Scientist: The target is a CAP family protein from Nocardia.

Target sequence: MRFGRFLSLGVAALMATAVSGVGAATAQPSATCGGVSFAEDMLNAHNQRRAKHQSPPLVLDPTVTSTAQRWADKLLKKRELAHSVGTGYGENLFYMMGDQVTGFGVTKAWYDEIKDYDFNNPGYSQTTGHFTQVVWKNSQRLGVGIACDGTRSYAVANYDPAGNMGGVSSSDTSQHYRENVGRPS

Starting binder: MAIEAPRTEDHTITFNLGSNSVRIRVFPRDGGEEQIAAKTFPINPADDYELTIDGKTLTLRRVER

Co-folded model of the target and the binder:
């Protein structure tokens, strides 16, 4: 069985080298790499998972998307992996050596951290923070950025309001997570 | 933080960034779903790193900067 979720059909990253294309009908190397459906696929993958956790669907937001796209472009230009600062959004990042990524595959990589999440002790963890943001009930708007060259792919999801909200105590933090991260059905 | 790795035709490498860690996973490039190797490394976001893959062994070395 293939890991085509990260590379679509399991094709080599070299097969997904940017093909110079015409506008929105074909992928632009930096704005629409991962295919013209990348953002819609990511939204749909989020909402499929969110429904299992009793979370309302997200909607794609052009302003949040513009912010995510600018950050993805910057990450590629600098060849760095780092969170943005000062946006006020929640943020999930993904980096792959290769340029054949899909919105479904990236979302799965974030969501699969559910394996480490202890629903009996809700809270933040470095190994579960991407999952909790994907399903965070109070997040309403999604922005999606994707940038790649023939070697590197960067995906950025921004969430408004931000998820992973802590409180003034460990009890408050647990309550935020309990309220925003439902058990799967 | 920059992470450099030798590009090989044999692997797909994914990177999930946490606050002070990075989870690195290696898969067969030709569509196999078997994870070849995975390791979570502590990192300082201000530093740069180089990944080495030797069989199933992952090593993340800080690069002087």
């Amino acid at each position: 069985m293939r890991f085509g979720r990260f590379l679509s059909l399991g094709v080599a990253a070299l097969m997904a080298t940017a093909v110079s294309g015409v506008g929105a009908a074909t992928a632009q190397p930096s704005a629409t790499c991962g295919g013209v459906s990348f953002a819609e696929d990511m939204l749909n993958a989020h909402n499929q998972r969110r429904a299992k956790h009793q979370s309302p669907p997200l909607v794609l937001d052009p302003t949040v998307t513009s912010t995510a796209q600018r950050w993805a472009d910057k990450l590629l230009k600098k060849r760095e992996l780092a969170h943005s600062v000062g946006t006020g959004y929640g943020e999930n990042l993904f980096y792959m050596m290769g340029d054949q990524v899909t919105g479904f595959g990236v979302t799965k990589a974030w969501y699969d951290e559910i394996k480490d999440y202890d629903f009996n002790n809700p809270g933040y963890s470095q190994t579960t923070g991407h999952f909790t943001q994907v399903v965070w009930k109070n997040s309403q708007r999604l922005g999606v950025g994707i940038a790649c060259d023939g070697t590197r792919s960067y995906a950025v999801a921004n969430y408004d309001p931000a998820g992973n909200m802590g409180g003034v105590s460990s009890s408050d933090t647990s309550q935020h997570y309990r309220e925003n991260v439902g058990r799967p059905s | 933080m920059a992470i450099e790795a030798p590009r090989t035709e044999d692997h797909t490498i994914t990177f999930n960034l946490g606050s002070n860690s990075v989870r690195i996973r290696v898969f067969p490039r030709d569509g196999g779903e078997e994870q070849i190797a995975a390791k979570t490394f502590p990192i300082n976001p201000a530093d740069d790193y180089e990944l080495t893959i030797d069989g199933k062994t992952l090593t993340l070395r800080r690069v002087e900067r």

Every structure and every change in binding here is predicted, not measured.

What does M1W/S21Y/E33L do to the binder?

Colleague: Met1 and Glu33 sit in binder loops and Ser21 in strand 3. None has assignable contacts, since the starting design has no reliable placement on the target. The trial gives a predicted loss and is also unplaced, so the start remains our reference, the best design so far.

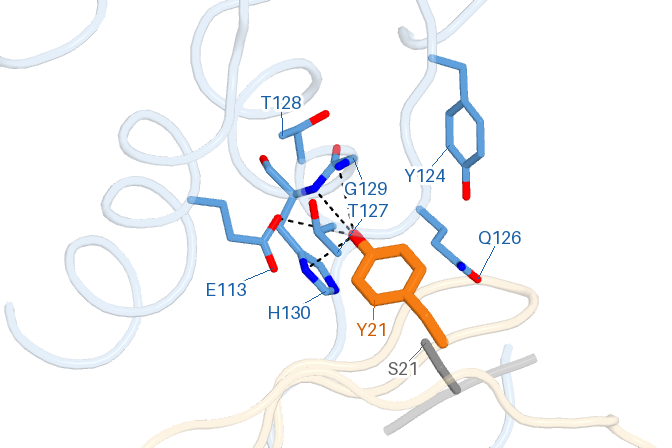
S21Y, with the old side chain gray, the new one orange, and target residues including Glu113, Tyr124 and Gln126 blue. In every panel, a dashed line is a polar contact in that particular model; the description keeps to bonds found in a majority of the models.

Scientist: What about I3Y/T12W/E33I?

Colleague: These change binder strands 1 and 2 and a loop, with no known partners. The variant comes out behind in the prediction, and there is no dependable interface to explain why.

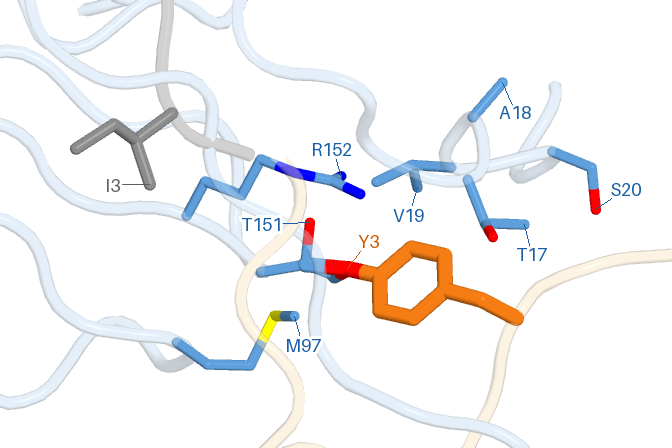
I3Y in superimposed designs, with target residues including Met97, Thr151 and Arg152.

Scientist: And F27Y/E34D?

Colleague: The binder's Phe27, in strand 3, and Glu34, in a loop, likewise lack defined contacts. Predicted binding is about unchanged. These conservative mutations leave the placement uncertain and are dropped.

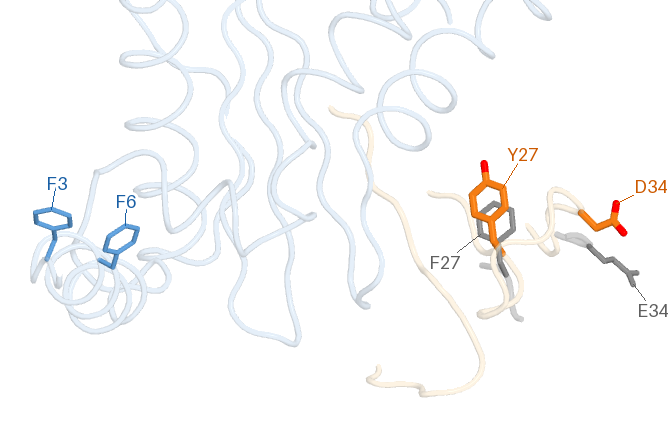
F27Y/E34D with target Phe3 and Phe6.

Scientist: How does M1H/G31A fare?

Colleague: Both are binder loop positions without established partners. The result is a predicted loss, with no settled structure of the complex to suggest a cause.

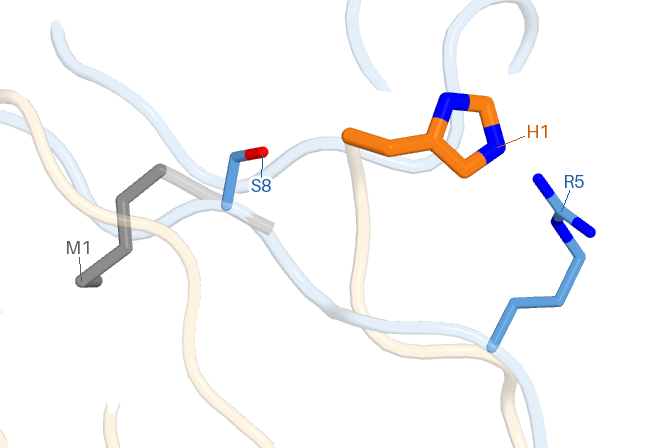
M1H in superimposed designs, with target Arg5 and Ser8.

Scientist: What happens with F27Y/G32S/K56D?

Colleague: The strand 3 mutation now joins two in binder loops, again with no known contacts. The prediction is roughly level and the binding site unresolved, so the reference stays.

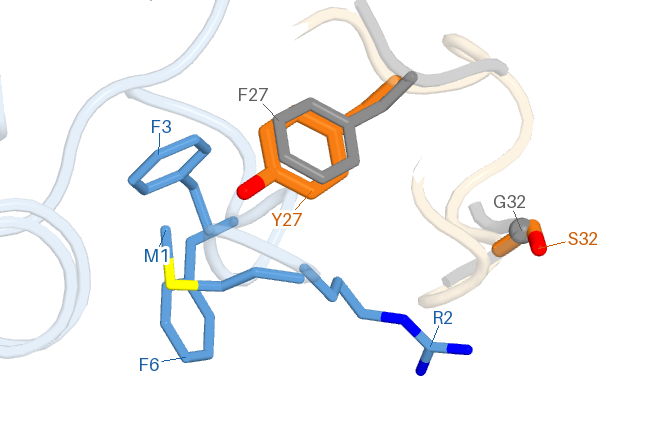
F27Y/G32S with target Met1, Arg2, Phe3 and Phe6.

Scientist: And A2S/S19D/G32S?

Colleague: Binder Ala2 is in strand 1, and Ser19 and Gly32 are in loops, all without defined partners. This comes out ahead in the prediction and becomes the reference. The binder now has a credible placement. Its Asp19 hydrogen-bonds to target Tyr124 and, through its backbone, to target Gln126. Its Ser2 grazes target Arg79, while its Ser32 makes no consistent contact. Asp19 may help seat the loop, but the trial cannot separate the three mutations.

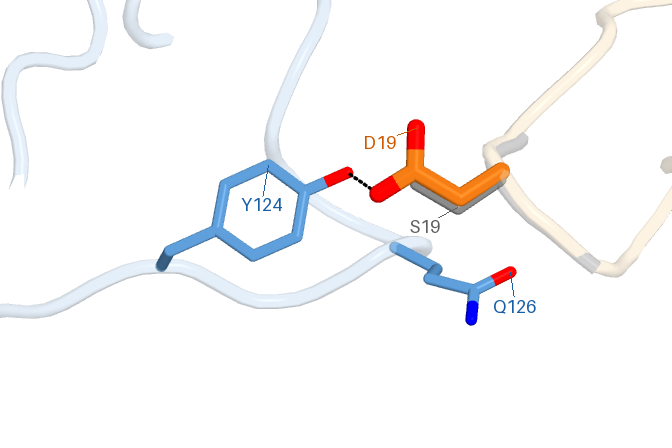
S19D with target Tyr124 and Gln126.

Scientist: From there, what does I3S/A5E/T14V do?

Colleague: Binder Ile3 brushes target Tyr95, Met97 and Arg152. The binder's loop residue Ala5 rests on target Met97, and its Thr14, in strand 2, lies against target Phe94 and Met96. The predicted loss is large, and the binder no longer docks reliably. Polar and charged groups may be poorly suited to the nonpolar surface around Met97, though no mutation is tested alone.

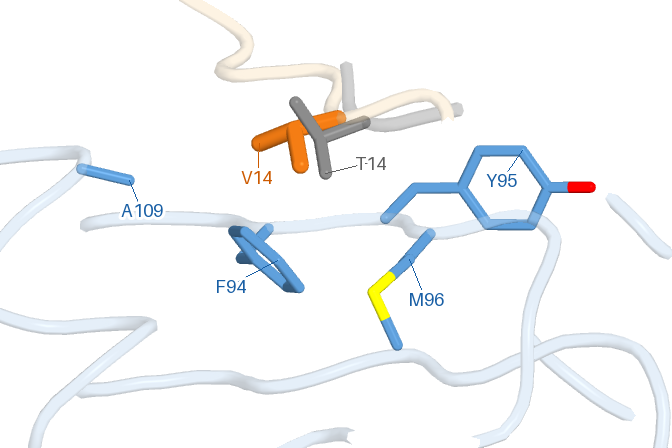
T14V with target Phe94, Tyr95, Met96 and Ala109.

Scientist: What about N16H/L17F/G18S, where binder strand 2 runs into a loop?

Colleague: Binder Asn16 hydrogen-bonds to the backbone of target Ala109. Binder Leu17 nestles against target Leu81 and Ala82, its backbone bonding to target His130, and binder Gly18 skims target Gln126 and His130. The variant falls far behind in the prediction and loses its defined placement. Enlarging three consecutive residues may crowd this stretch.

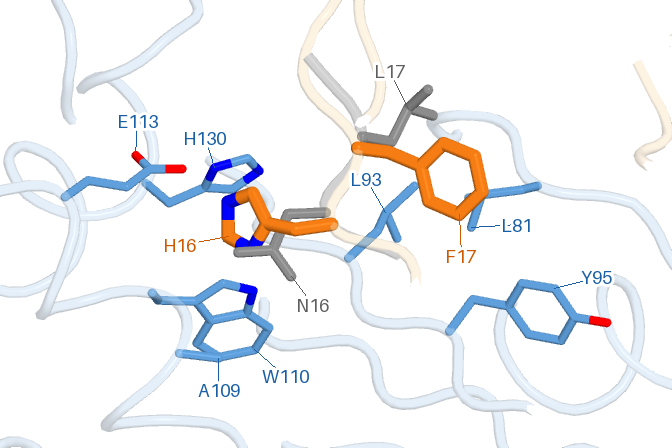
N16H/L17F in superimposed designs, with target residues including Leu81, Leu93, Ala109 and His130.

Scientist: And M1T/N16Y/D19S?

Colleague: Binder Met1 lies against target Leu81, and their backbones pair. Binder Asn16 bonds to target Ala109, and binder Asp19 to target Tyr124 and Gln126. This is a predicted loss. The new Thr1 keeps only the backbone bond, and Tyr16 trades a hydrogen bond for packing against target Phe94, Ala109 and His130. Binder Ser19 only grazes Gln126, and binder Asn20 and Ser21 lose their backbone bonds to it. The added packing apparently fails to make up for those losses.

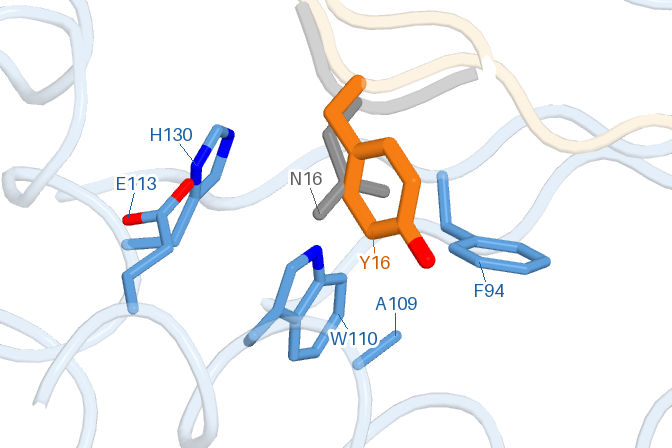
N16Y with target Phe94, Ala109, Trp110, Glu113 and His130.

Scientist: How does N16H/L17M/D19P compare with the reference?

Colleague: The old residues supply the bonds to target Ala109, His130, Tyr124 and Gln126, and packing against target Leu81 and Ala82. The trial comes out behind in the prediction. Binder His16 lies against target Phe94 and Ala109 without the hydrogen bond. Binder Met17 meets target Leu81 and Leu93, keeping the His130 bond, and binder Pro19 rests on Tyr124. The loop's backbone bonds to Gln126 disappear, as does a salt bridge from binder Glu4 to target Arg152. Proline, which is rigid and lacks an amide hydrogen, may contribute by reshaping the loop.

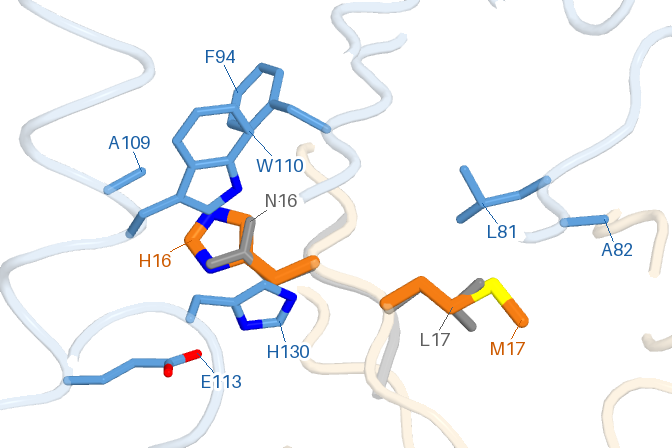
N16H/L17M with target residues including Leu81, Phe94, Ala109 and His130.

Scientist: What does I13M/D19F do?

Colleague: Binder Ile13, in strand 2, packs against target Met97 and pairs with its backbone, while binder Asp19 holds target Tyr124 and Gln126. There is little predicted change, so the reference stays. Binder Met13 keeps both contacts, and binder Phe19 lies against target His83 and Tyr124. Elsewhere, new contacts may offset lost salt bridges to target Asp99 and Arg152. Aspartate seems replaceable at position 19.

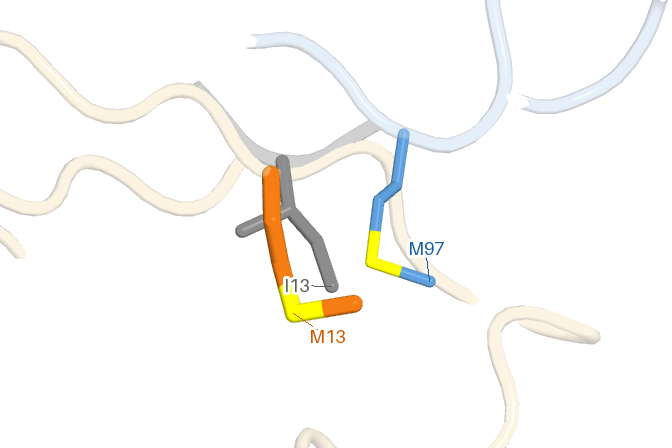
I13M with target Met97.

Scientist: And A5W/I13V/F15M?

Colleague: Binder Ala5, Ile13 and Phe15 all press against target Met97. Phe15, in strand 2, also packs against target Tyr95 and pairs with its backbone. A large predicted loss follows, with no trustworthy placement left. Adding a bulky tryptophan while removing the phenylalanine ring may break up this hydrophobic cluster, but the effects cannot be separated.

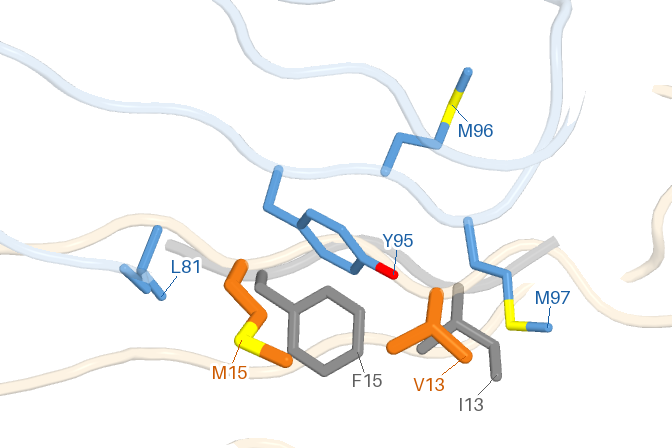
I13V/F15M with target Leu81, Tyr95, Met96 and Met97.

Scientist: What about I13V/N16S?

Colleague: Binder Ile13 contacts target Met97, and binder Asn16 bonds to target Ala109. The prediction is about even, and neither mutation is kept. Binder Val13 retains only the backbone pairing, and binder Ser16 lightly touches target Leu93, Phe94, Trp110 and His130. The salt bridge to target Arg152 goes, but binder Leu17 gains backbone bonds to target His83 and Leu93, which may compensate.

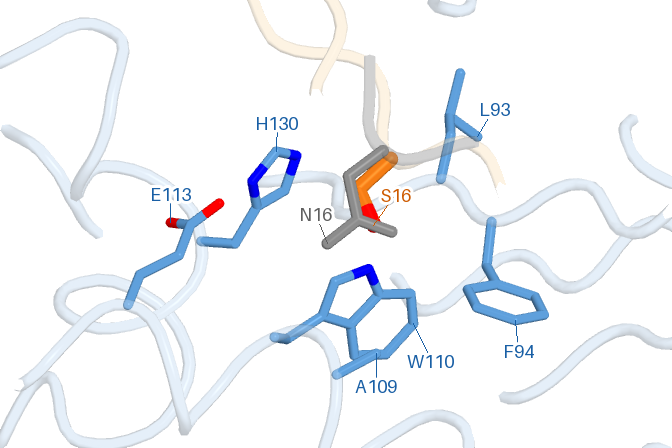
N16S with target residues including Leu93, Phe94, Trp110 and His130.

Scientist: And I13V/T14V/N16Q?

Colleague: Binder Ile13 and Asn16 start with those same contacts, and binder Thr14 sits on target Phe94 and Met96. This brings a predicted gain and becomes the reference. Val13 keeps its backbone pairing and Val14 its packing. Binder Gln16 preserves the bond to target Ala109 and adds one to target Glu113, although binder Ser21 loses its backbone bond to target Gln126. Since the previous trial also carries I13V, the difference probably lies in glutamine's longer reach, valine's better match to a nonpolar patch, or both.

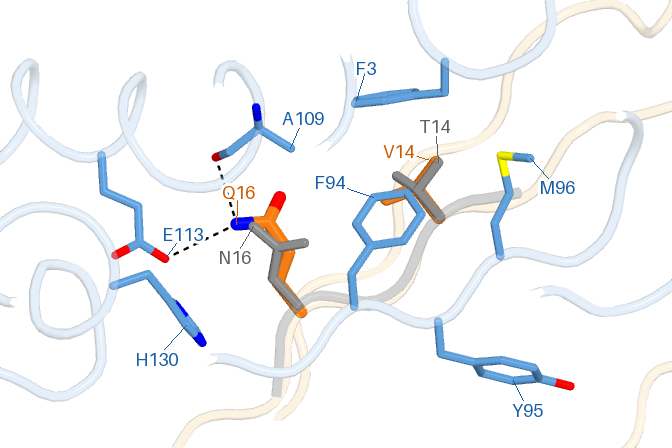
T14V/N16Q with target residues including Phe94, Met96, Ala109 and Glu113.

Scientist: What happens with V14W/D19K?

Colleague: Binder Val14 lies on target Phe94 and Met96, while binder Asp19 both packs against and bonds to target Tyr124 and Gln126. The variant comes out ahead in the prediction and is the new reference. The binder shifts, and its Trp14 covers target Ala109 as well as Phe94 and Met96. Its Lys19 only brushes target His83, Tyr124 and Gln126. Binder Gln16 gains packing against target Trp110, and binder Leu17 gains contacts with target Ala82 and His83. The broad indole plausibly covers the hydrophobic patch better, though lysine could contribute through the shift.

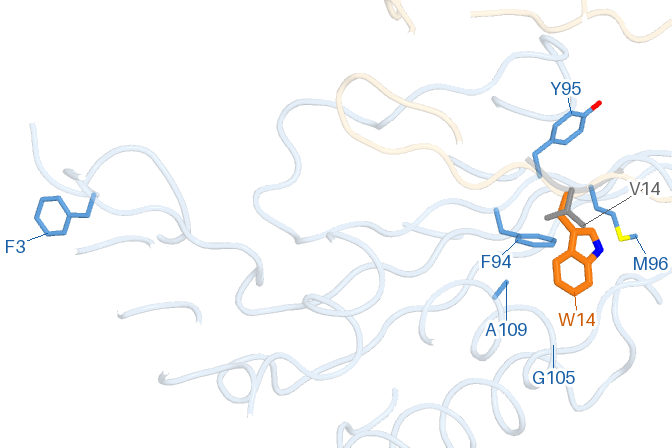
V14W with target residues including Phe94, Met96, Gly105 and Ala109.

Scientist: And A5M/T12I/G18S?

Colleague: Binder Ala5 rests on target Met97, binder Thr12 on target Met96, and the backbone of binder Gly18 bonds to target His83. The outcome is a predicted loss, so the reference stays. The new Met5 and Ile12 keep the same partners. Binder Ser18 leaves His83 to pack against target Gln126 and bond to its backbone, contacts that binder Ser21 loses. Binder Lys19 also gains a backbone bond to Gln126. The loop may fit better with glycine, but the other mutations could share the cost.

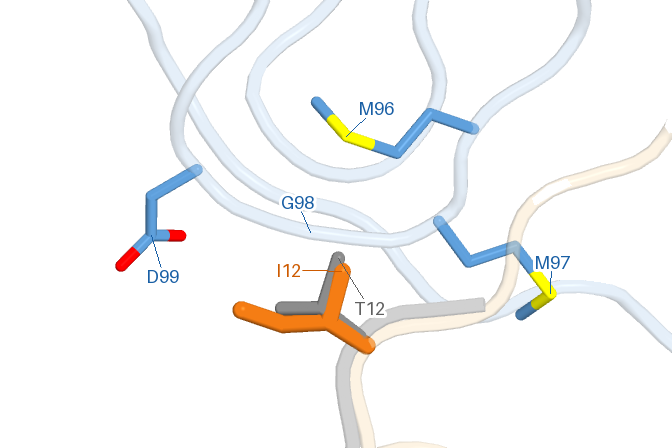
T12I with target Met96, Met97, Gly98 and Asp99.

Scientist: Which design is best overall?

Colleague: The one from the V14W/D19K trial, which carries A2S/I13V/T14W/N16Q/S19K/G32S relative to the start. It comes out far ahead of the start in the prediction, with a confidently modelled interface.

Its sequence is: MSIEAPRTEDHTVWFQLGKNSVRIRVFPRDGSEEQIAAKTFPINPADDYELTIDGKTLTLRRVER

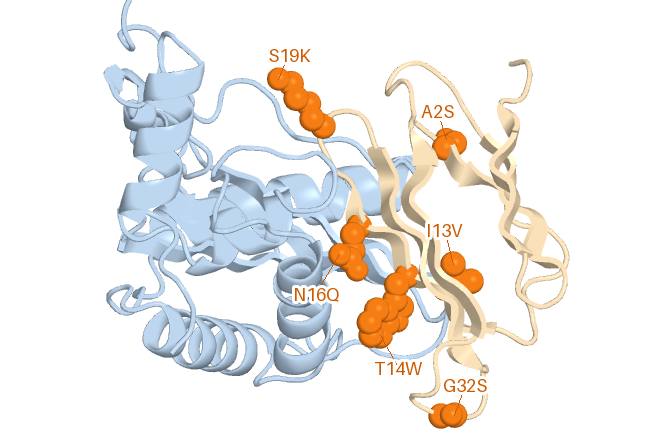
The final complex, with the target pale blue, the binder pale orange and side chains that differ from the start as orange spheres.

Scientist: So what does this target want from a binder?

Colleague: The predictions favor a strand that pairs with the target's own, joining the backbones of binder positions 13 and 15 to target Met97 and Tyr95. Position 13 accepts isoleucine, valine or methionine. The favored side chains are a large hydrophobic one at 14, over target Phe94, Met96 and Ala109, phenylalanine at 15, a long polar amide at 16 reaching target Ala109 and Glu113, and leucine at 17 against target Leu81 and Leu93.

Around that core, binder Met1 pairs with target Leu81, binder Gly18 bonds to target His83, and binder Asn20 and Ser21 hold target Gln126. The binder's Arg23 and Arg25 form salt bridges with target Asp116 and Asp112, respectively, though no trial tests them. Binder position 19 tolerates aspartate, phenylalanine or lysine.

The predictions disfavor designs that replace the binder's small Ala5 or Gly18, give up its Phe15 or Leu17, or put a ring at 16 or proline at 19. Each of those mutations comes with others, so these cautions are inferences.